Changing an antibody against PqqD

The target was coenzyme PQQ synthesis protein D (PqqD) from Clostridia, possibly a single domain of it. Its site combined strands, a loop and neighboring helices, with both nonpolar and charged side chains.

Target sequence: MKLKKEFLCHTTDQEAMLVPTGRAGFAGLVRGNKTLGIILNLLEKETTEAEIIAAMKARFDAPEEVLARDVRTALQNLRDVGALAE

Starting antibody Fv: VH: EVQLVESGGGVVQPGRSLRLSCAASGFTFSDYNMHWVRQAPGKGPEWVAVILRSLGFTHSADSVKGRFTISRDNSFNTLYLQMNSLGPEDTAVYYCARALHVDSGTGLRDYFDFWGQGTLVTVSS VL: QSVLTQPPSVSGAPGQRVTISCTGSSSNPGYFNAVHWYQQLPGRAPKLLIFDNNRRPSGVPDRFSGSKSGTSASLAITGLQTEDEAYYYCQSGHPLIVSAVFGGGTKVTVL

A model of the two together, with the target as the first chain:
């Protein structure tokens, strides 16, 4: 899975944005925190849920089940707005 | 003291345009997402549009998309709403609102900690 | 047609407790995370009352409280006073898309 190329990822140290362009249609403006930004950056290349969870474990001192839940929720929300290419 | 003062409302015919302004003072305007929220007579509030503090990205409700454009001038601490092709369904009090956000999981959720007094737009033939 | 459902009215005598519900549907999952509440006095702009389900901004009396369970949120007013007669709105939004959605409002009448 990866981000569709019609979406531009923009991140800061505080927040992340996913901006629809061109043929993305009216997907809306996505906005999230720094955690979403890391997930979006990993999705710029083909990856898997398991790889994203592993990368989050390397970056955060949090229980794996919390990180896995946050990743699964973010991926499902990104699917729902049409931002993922599977 | 935080102040938001809307202006530019009035009575217009269907198909006409209006530009609303909101003058902000008492806070660092450029640090906040700003929204327009409208309220038709006897109804609850309806969200209209947002402009982000970062890079000025915008999003509008489906009911106004393509007709209304939100913009800001951080040099003059002013928020704008350009309203084109007005119809009777756009009759409402228009509020500008300052947003804060809640950080939850991966999302940021705006809520409105300060509202102006509103400006009335009436679209009638 | 509001995505968030509130009762049109509730009433109570001075000193009583009233509660106002705000219910989303399971098909709108963004409403599970954060619900905010606003008071609107007659002829006035809405004013933030509760944010993030149960948090009170400075200056809001502690007789106002919020809670959330599942797809439902509740605003409670204890020690009801005549100045509490107003409309009350809940607000939420999509978990990712920058937006907001409001309930249709509940009129509180003080008997």
């Amino acid at each position: 899975m990866k981000l569709k190329k019609e979406f531009l990822c923009h991140t800061t140290d505080q927040e992340a944005m996913l901006v629809p362009t061109g043929r993305a249609g009216f997907a809306g403006l996505v906005r999230g925190n720094k955690t979403l930004g890391i997930i979006l950056n990993l999705l710029e290349k083909e990856t898997t849920e398991a790889e994203i969870i592993a990368a989050m474990k390397a970056r955060f001192d949090a229980p794996e089940e919390v990180l896995a839940r946050d990743v699964r929720t973010a991926l499902q929300n990104l699917r729902d707005v049409g931002a993922l290419a599977e | 003291e935080v102040q938001l003062v809307e202006s530019g409302g009035g009575v217009v015919q269907p198909g006409r345009s209006l530009r609303l302004s909101c003058a902000a003072s008492g806070f660092t305007f450029s640090d906040y997402n700003m929204h327009w929220v409208r309220q038709a007579p006897g109804k609850g509030p309806e969200w209209v549009a947002v402009i982000l503090r970062s890079l000025g990205f915008t999003h509008s409700a489906d009911s106004v998309k393509g007709r209304f454009t939100i913009s800001r001038d951080n040099s003059f601490n002013t928020l704008y709403l350009q309203m084109n092709s007005l119809g009777p369904e756009d009759t409402a009090v228009y509020y500008c609102a300052r947003a804060l956000h809640v950080d939850s999981g991966t999302g940021l959720r705006d809520y409105f900690d300060f509202w102006g007094q509103g400006t009335l737009v009436t679209v009638s033939s | 047609q509001s995505v968030l459902t509130q009762p049109p009215s509730v009433s109570g005598a001075p000193g009583q407790r009233v509660t106002i519900s705000c219910t989303g549907s399971s098909s709108n999952p963004g409403y599970f995370n954060a619900v905010h509440w606003y008071q609107q006095l007659p002829g006035r702009a809405p004013k933030l009352l509760i944010f993030d389900n149960n948090r009170r901004p400075s200056g809001v009396p502690d007789r106002f409280s919020g809670s959330k369970s599942g797809t439902s949120a509740s605003l409670a007013i204890t020690g009801l006073q005549t100045e509490d007669e107003a409309y009350y709105y809940c607000q939420s939004g999509h978990p990712l898309i920058v937006s907001a959605v409001f309930g249709g409002g509940t009129k509180v009448t003080v008997l």

All structures and outcomes here were computed, and none was measured. Numbering runs sequentially along each chain. Each design was built on, and compared with, the best one so far, called the template.

The first design combined heavy-chain G105E and T106Q with light-chain L96G and V98R. All four original residues made backbone hydrogen bonds, the heavy-chain pair to target Asn33 and the light-chain pair to target Arg31 and Leu29. The model expected binding to fall steeply. No reliable pose emerged, and no single change could be blamed.

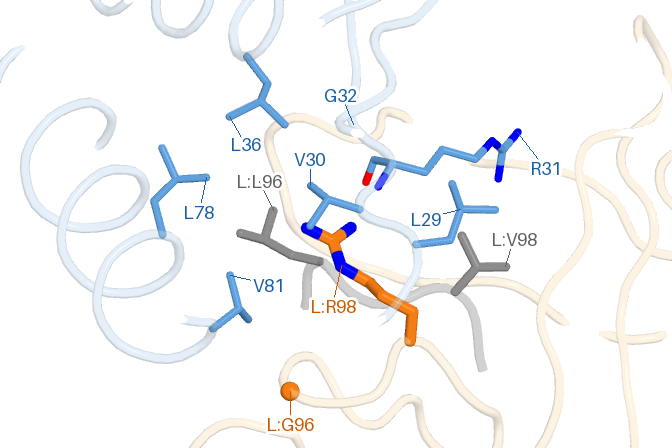
Light-chain L96G and V98R overlaid on the template's pose near target Leu29 to Gly32, with old side chains gray, new ones orange and target residues blue. These views use one predicted model apiece and draw its polar contacts as dashes; a bond that most other predictions lack is treated as absent in the text.

Next came heavy-chain L52P, T58L and H101M with light-chain I97R. In that order, the old residues lay against target Met17, Leu29 and Arg31, grazed Leu29, hydrogen-bonded to Arg31, and met Gly28 and Val81. Predicted affinity decreased greatly, and the complex could not be placed confidently. Proline may have distorted CDR-H2, though it was never tested alone.

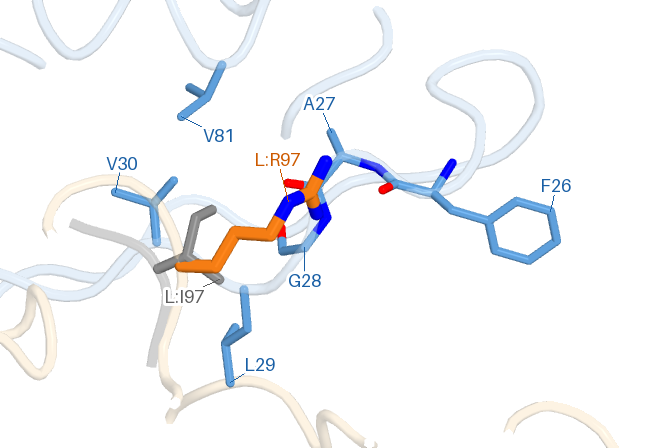
Light-chain I97R overlaid on the template's pose near target Phe26 and Val81.

Heavy-chain D110F replaced a CDR-H3 aspartate that formed a salt bridge with target Arg31. This binder was predicted to grip worse, and its pose was uncertain. Phenylalanine has no negative charge, so losing the bridge was the likely cost.

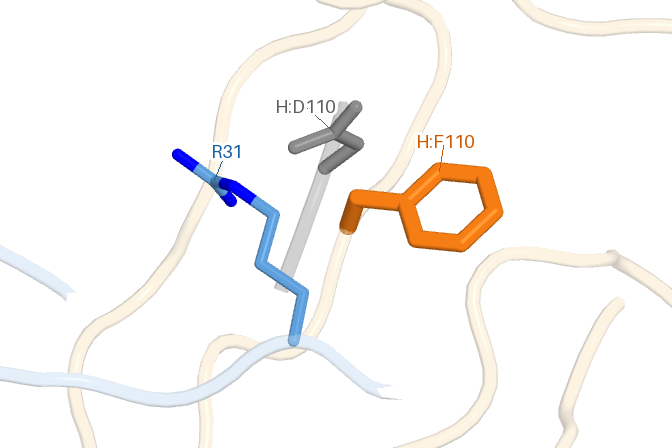
Heavy-chain D110F beside target Arg31.

Another design joined heavy-chain S54V and R109L with light-chain G30R and H94D. The serine hydrogen-bonded to target Glu15, the histidine brushed target Val81, and the other two had no steady contact. The model expected binding to rise, and all four changes entered the template. Heavy-chain Val54 now rested on target Glu15 and Met17, while light-chain Arg30 formed a salt bridge with target Asp80. Either contact might have helped, but neither was isolated.

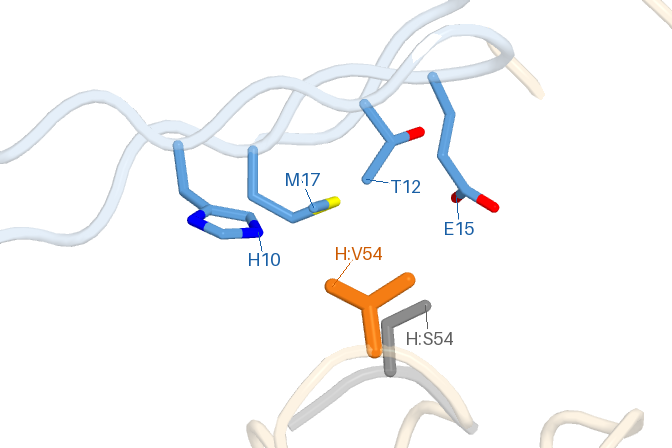
Heavy-chain S54V near target Glu15 and Met17.

Heavy-chain G107N added a side chain where glycine had skimmed target Arg31, Gly32 and Asn33. The variant's predicted affinity decreased. Asparagine hydrogen-bonded to the backbone of target Arg31, but the bridge to target Asp80 and some packing on Leu29 and Val30 disappeared. Making room for it probably shifted the neighboring loops.

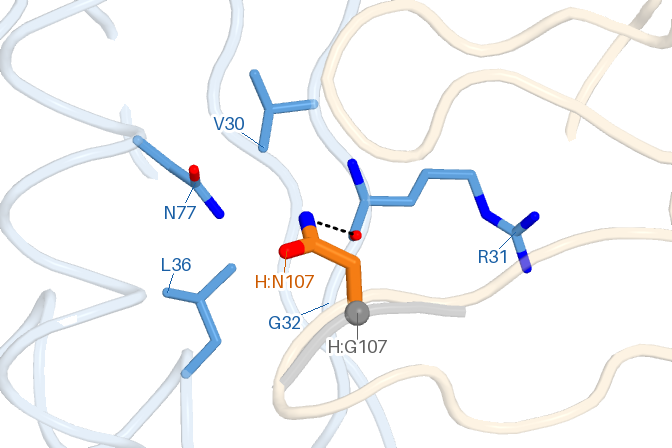
Heavy-chain G107N near target Val30, Arg31 and Gly32.

Heavy-chain F57H altered the CDR-H2 ring covering target Met17, Val19 and Leu29. The modelled grip was about the same, so the template stayed. Histidine covered the same residues, suggesting that a more polar flat ring could serve this nonpolar patch.

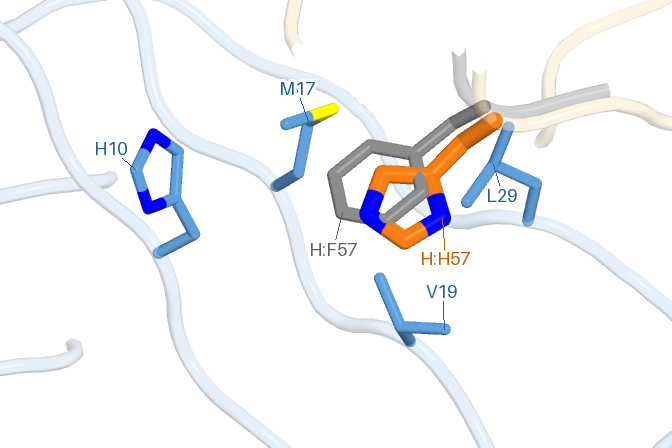
Heavy-chain F57H against target Met17, Val19 and Leu29.

Heavy-chain R53K and T106I were then combined with light-chain P95G and L96E. The arginine bonded to target Gln14 and Glu15, and the threonine to Asn33 while touching Thr35 and Leu36. The proline grazed target Arg31, and the leucine lay against Val30 and Asn77. The model expected binding to fall sharply and found no convincing pose. A charge in leucine's largely nonpolar niche was one possible cause.

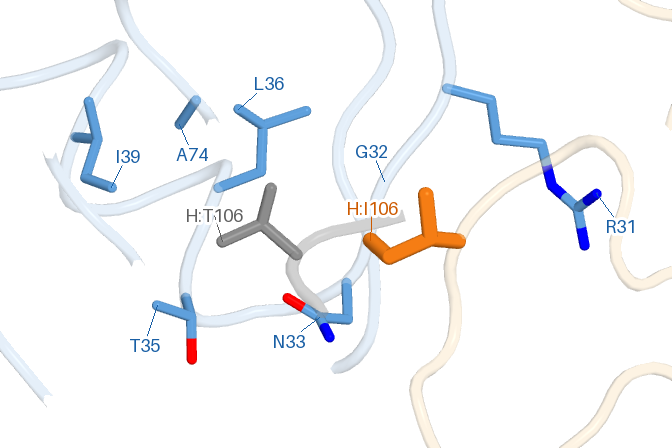
Heavy-chain T106I overlaid on the template's pose near target Asn33, Thr35 and Leu36.

The next design carried heavy-chain N33D, T58P and D110F with light-chain L96K. The asparagine and threonine lightly touched target Arg31 and Leu29, respectively, the aspartate paired with Arg31, and the leucine met Val30 and Asn77. Predicted affinity decreased greatly, without a dependable pose. D110F had already hurt alone, and the others' shares were unknown.

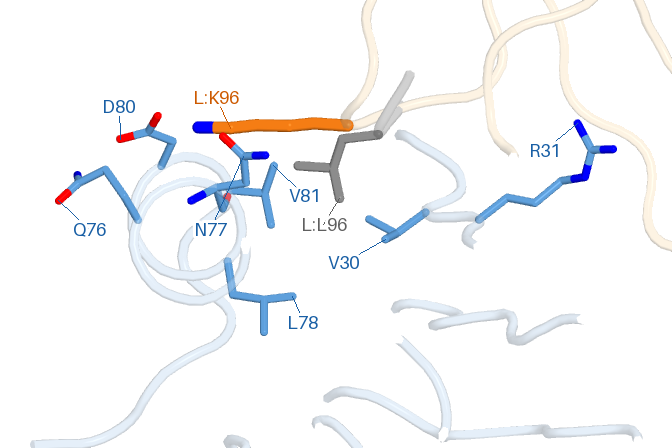
Light-chain L96K overlaid on the template's pose near target Val30 and Asn77.

Light-chain L96D stood alone, replacing the CDR-L3 leucine that packed against target Val30 and Asn77 and shared a backbone hydrogen bond with Arg31. This binder was predicted to grip far worse, with no trustworthy pose. A short, charged side chain probably could neither fill the niche nor shed its water cheaply.

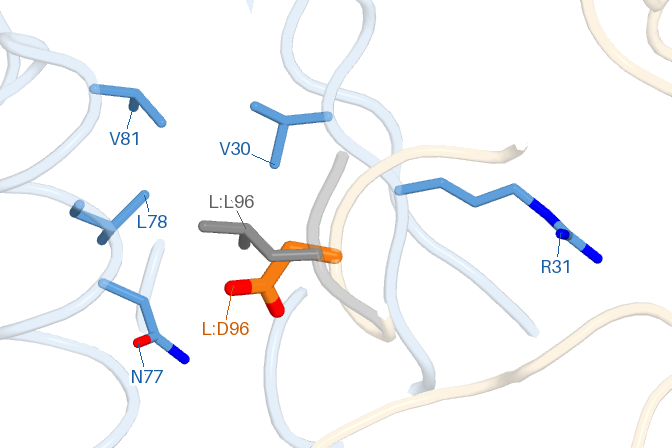
Light-chain L96D overlaid on the template's pose near target Val30, Asn77 and Leu78.

Heavy-chain L52P, F57I and G105P came with light-chain R30Q. The leucine and phenylalanine flanked target Leu29, the glycine's backbone bonded to Asn33, and the arginine paired with Asp80. The model expected binding to fall steeply and could not settle on a pose. Proline restricts the backbone and lacks an amide hydrogen, so either proline might have contributed.

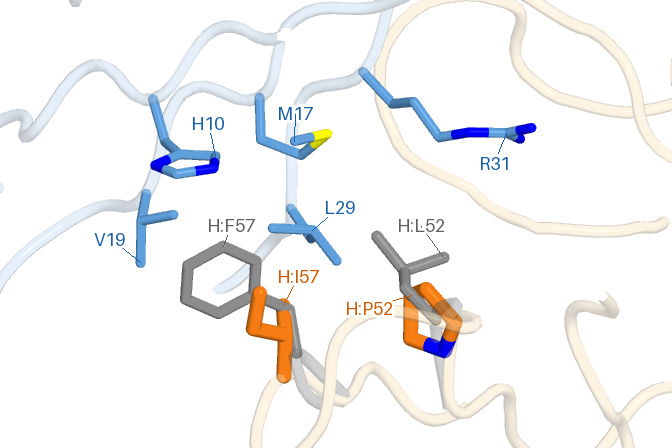
Heavy-chain F57I and L52P overlaid on the template's pose near target Met17, Val19 and Leu29.

Heavy-chain F57V and T106G were paired with light-chain R30N and P95Q. The old residues, in order, covered the target's Met17 patch, touched Thr35 and Leu36, bridged to Asp80, and grazed Arg31. Predicted affinity decreased greatly. Valine missed target Val19, glycine kept its backbone bond to Asn33 but lost the helix packing, and the Asp80 bridge vanished. These losses plausibly added up.

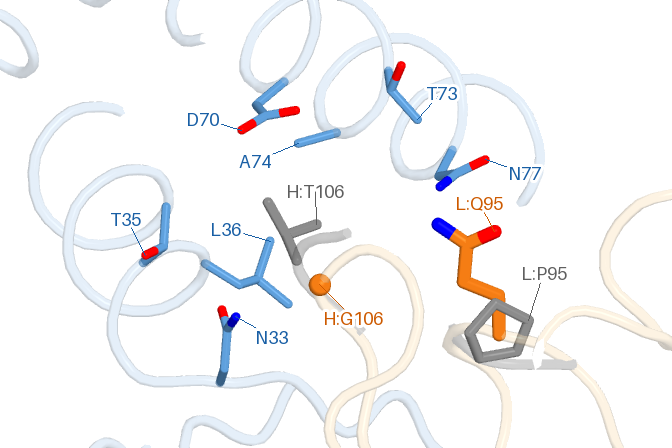
Heavy-chain T106G and light-chain P95Q near target Asn33, Leu36 and Asn77.

Another design held heavy-chain V54I, T106S and G107D with light-chain G93D. The valine touched target Glu15 and Met17, the threonine Asn33, Thr35 and Leu36, and the heavy-chain glycine skimmed Arg31 to Asn33. The light-chain glycine had no steady partner. The modelled grip was far worse, and the pose unresolved. Crowding at heavy-chain position 107 was one candidate explanation.

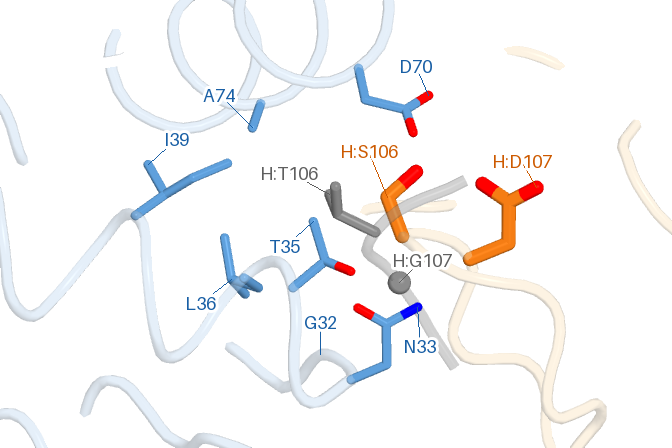
Heavy-chain T106S and G107D overlaid on the template's pose near target Gly32, Asn33 and Leu36.

Heavy-chain F57Y and G107A accompanied light-chain L96F and I97R. The old residues met, respectively, the target's Met17 patch, Arg31 to Asn33, Val30 and Asn77, and Phe26 and Val81. The model expected binding to hold, and the template was kept. Tyrosine, alanine and arginine preserved those contacts. Light-chain Phe96 lost the backbone bond to target Arg31 but reached Leu36 and Leu78, suggesting that the niche accepted a larger hydrophobic group.

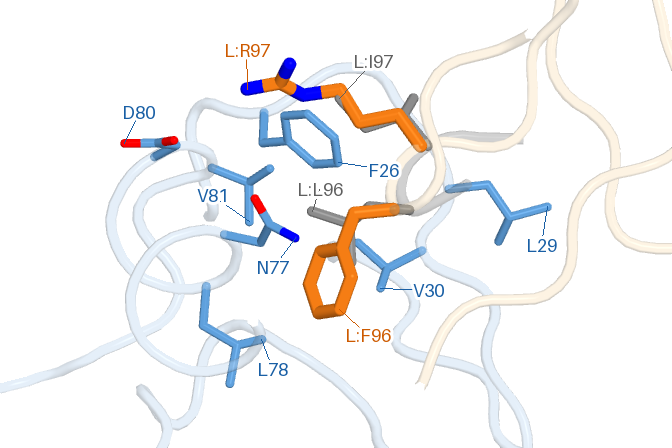
Light-chain L96F and I97R near target Phe26, Val30, Leu78 and Val81.

Heavy-chain G107P returned to the glycine beside target Arg31 to Asn33. Predicted affinity decreased greatly, and no credible pose was found. Proline's rigid ring probably prevented the shape this loop needed.

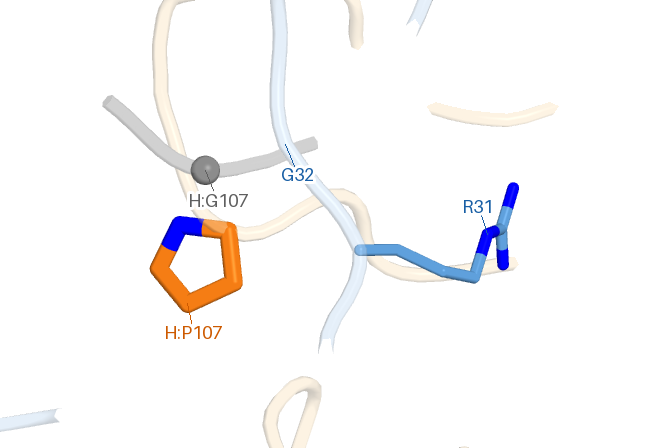
Heavy-chain G107P overlaid on the template's pose near target Arg31 and Gly32.

Heavy-chain N33D was then tried alone, at a CDR-H1 asparagine that only brushed target Arg31. This binder was predicted to grip better and became the template. Aspartate formed a salt bridge with target Arg31, and heavy-chain Leu108 gained a backbone hydrogen bond to that residue. Adding charge without bulk apparently outweighed repulsion from nearby target Glu15.

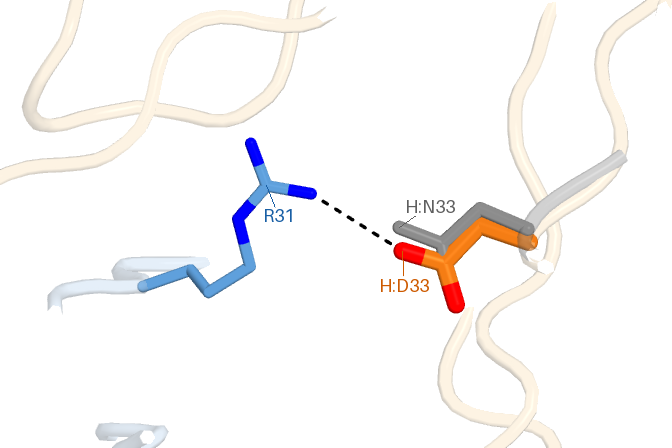
Heavy-chain N33D beside target Arg31.

Heavy-chain D33E, D103N, T106Y and G107Q followed. The first aspartate paired with target Arg31, while the other three residues lay along target Asn33. The model expected binding to fall. Yet the salt bridge and the hydrogen bonds to target Asn33 survived, and tyrosine reached Asp70, Thr73, Ala74 and Asn77. The contacts did not explain the decline.

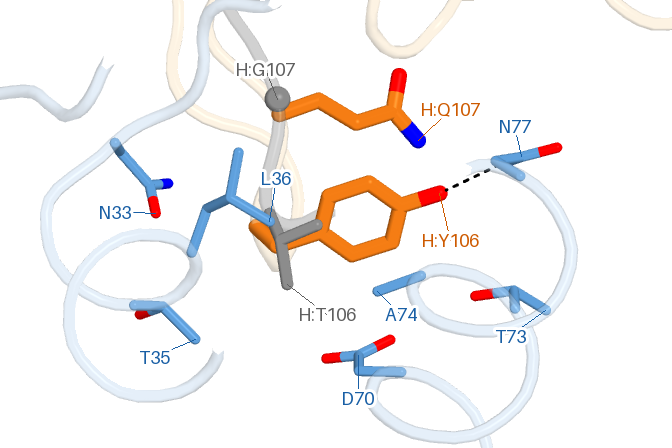
Heavy-chain T106Y and G107Q near target Asn33, Ala74 and Asn77.

The best design therefore carried heavy-chain N33D, S54V and R109L with light-chain G30R and H94D. It was predicted to bind far better than the start, with moderate confidence in its interface, although the bridge to target Asp80 no longer appeared.

Its sequence: VH: EVQLVESGGGVVQPGRSLRLSCAASGFTFSDYDMHWVRQAPGKGPEWVAVILRVLGFTHSADSVKGRFTISRDNSFNTLYLQMNSLGPEDTAVYYCARALHVDSGTGLLDYFDFWGQGTLVTVSS VL: QSVLTQPPSVSGAPGQRVTISCTGSSSNPRYFNAVHWYQQLPGRAPKLLIFDNNRRPSGVPDRFSGSKSGTSASLAITGLQTEDEAYYYCQSGDPLIVSAVFGGGTKVTVL

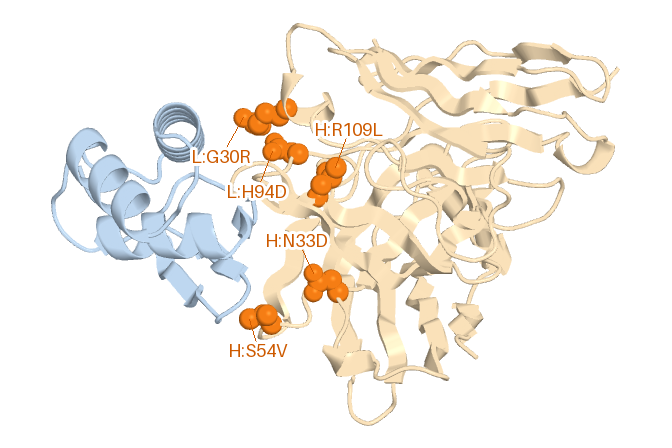
The final complex, with the target pale blue, the binder pale orange and side chains that differ from the start as orange spheres.

Overall, the predictions favored aspartates at heavy-chain positions 33 and 110 around target Arg31, and a flat ring at heavy-chain 57 over target Met17, Val19 and Leu29. They favored a large hydrophobic residue at light-chain 96, against target Val30, and a tiny one at heavy-chain 107. Heavy-chain Gly105 and Thr106 and light-chain Val98 supplied backbone bonds that seemed worth preserving, though they were never changed alone. The predictions argued against charge at light-chain 96, bulk or proline at heavy-chain 107, and removing the acid at heavy-chain 110.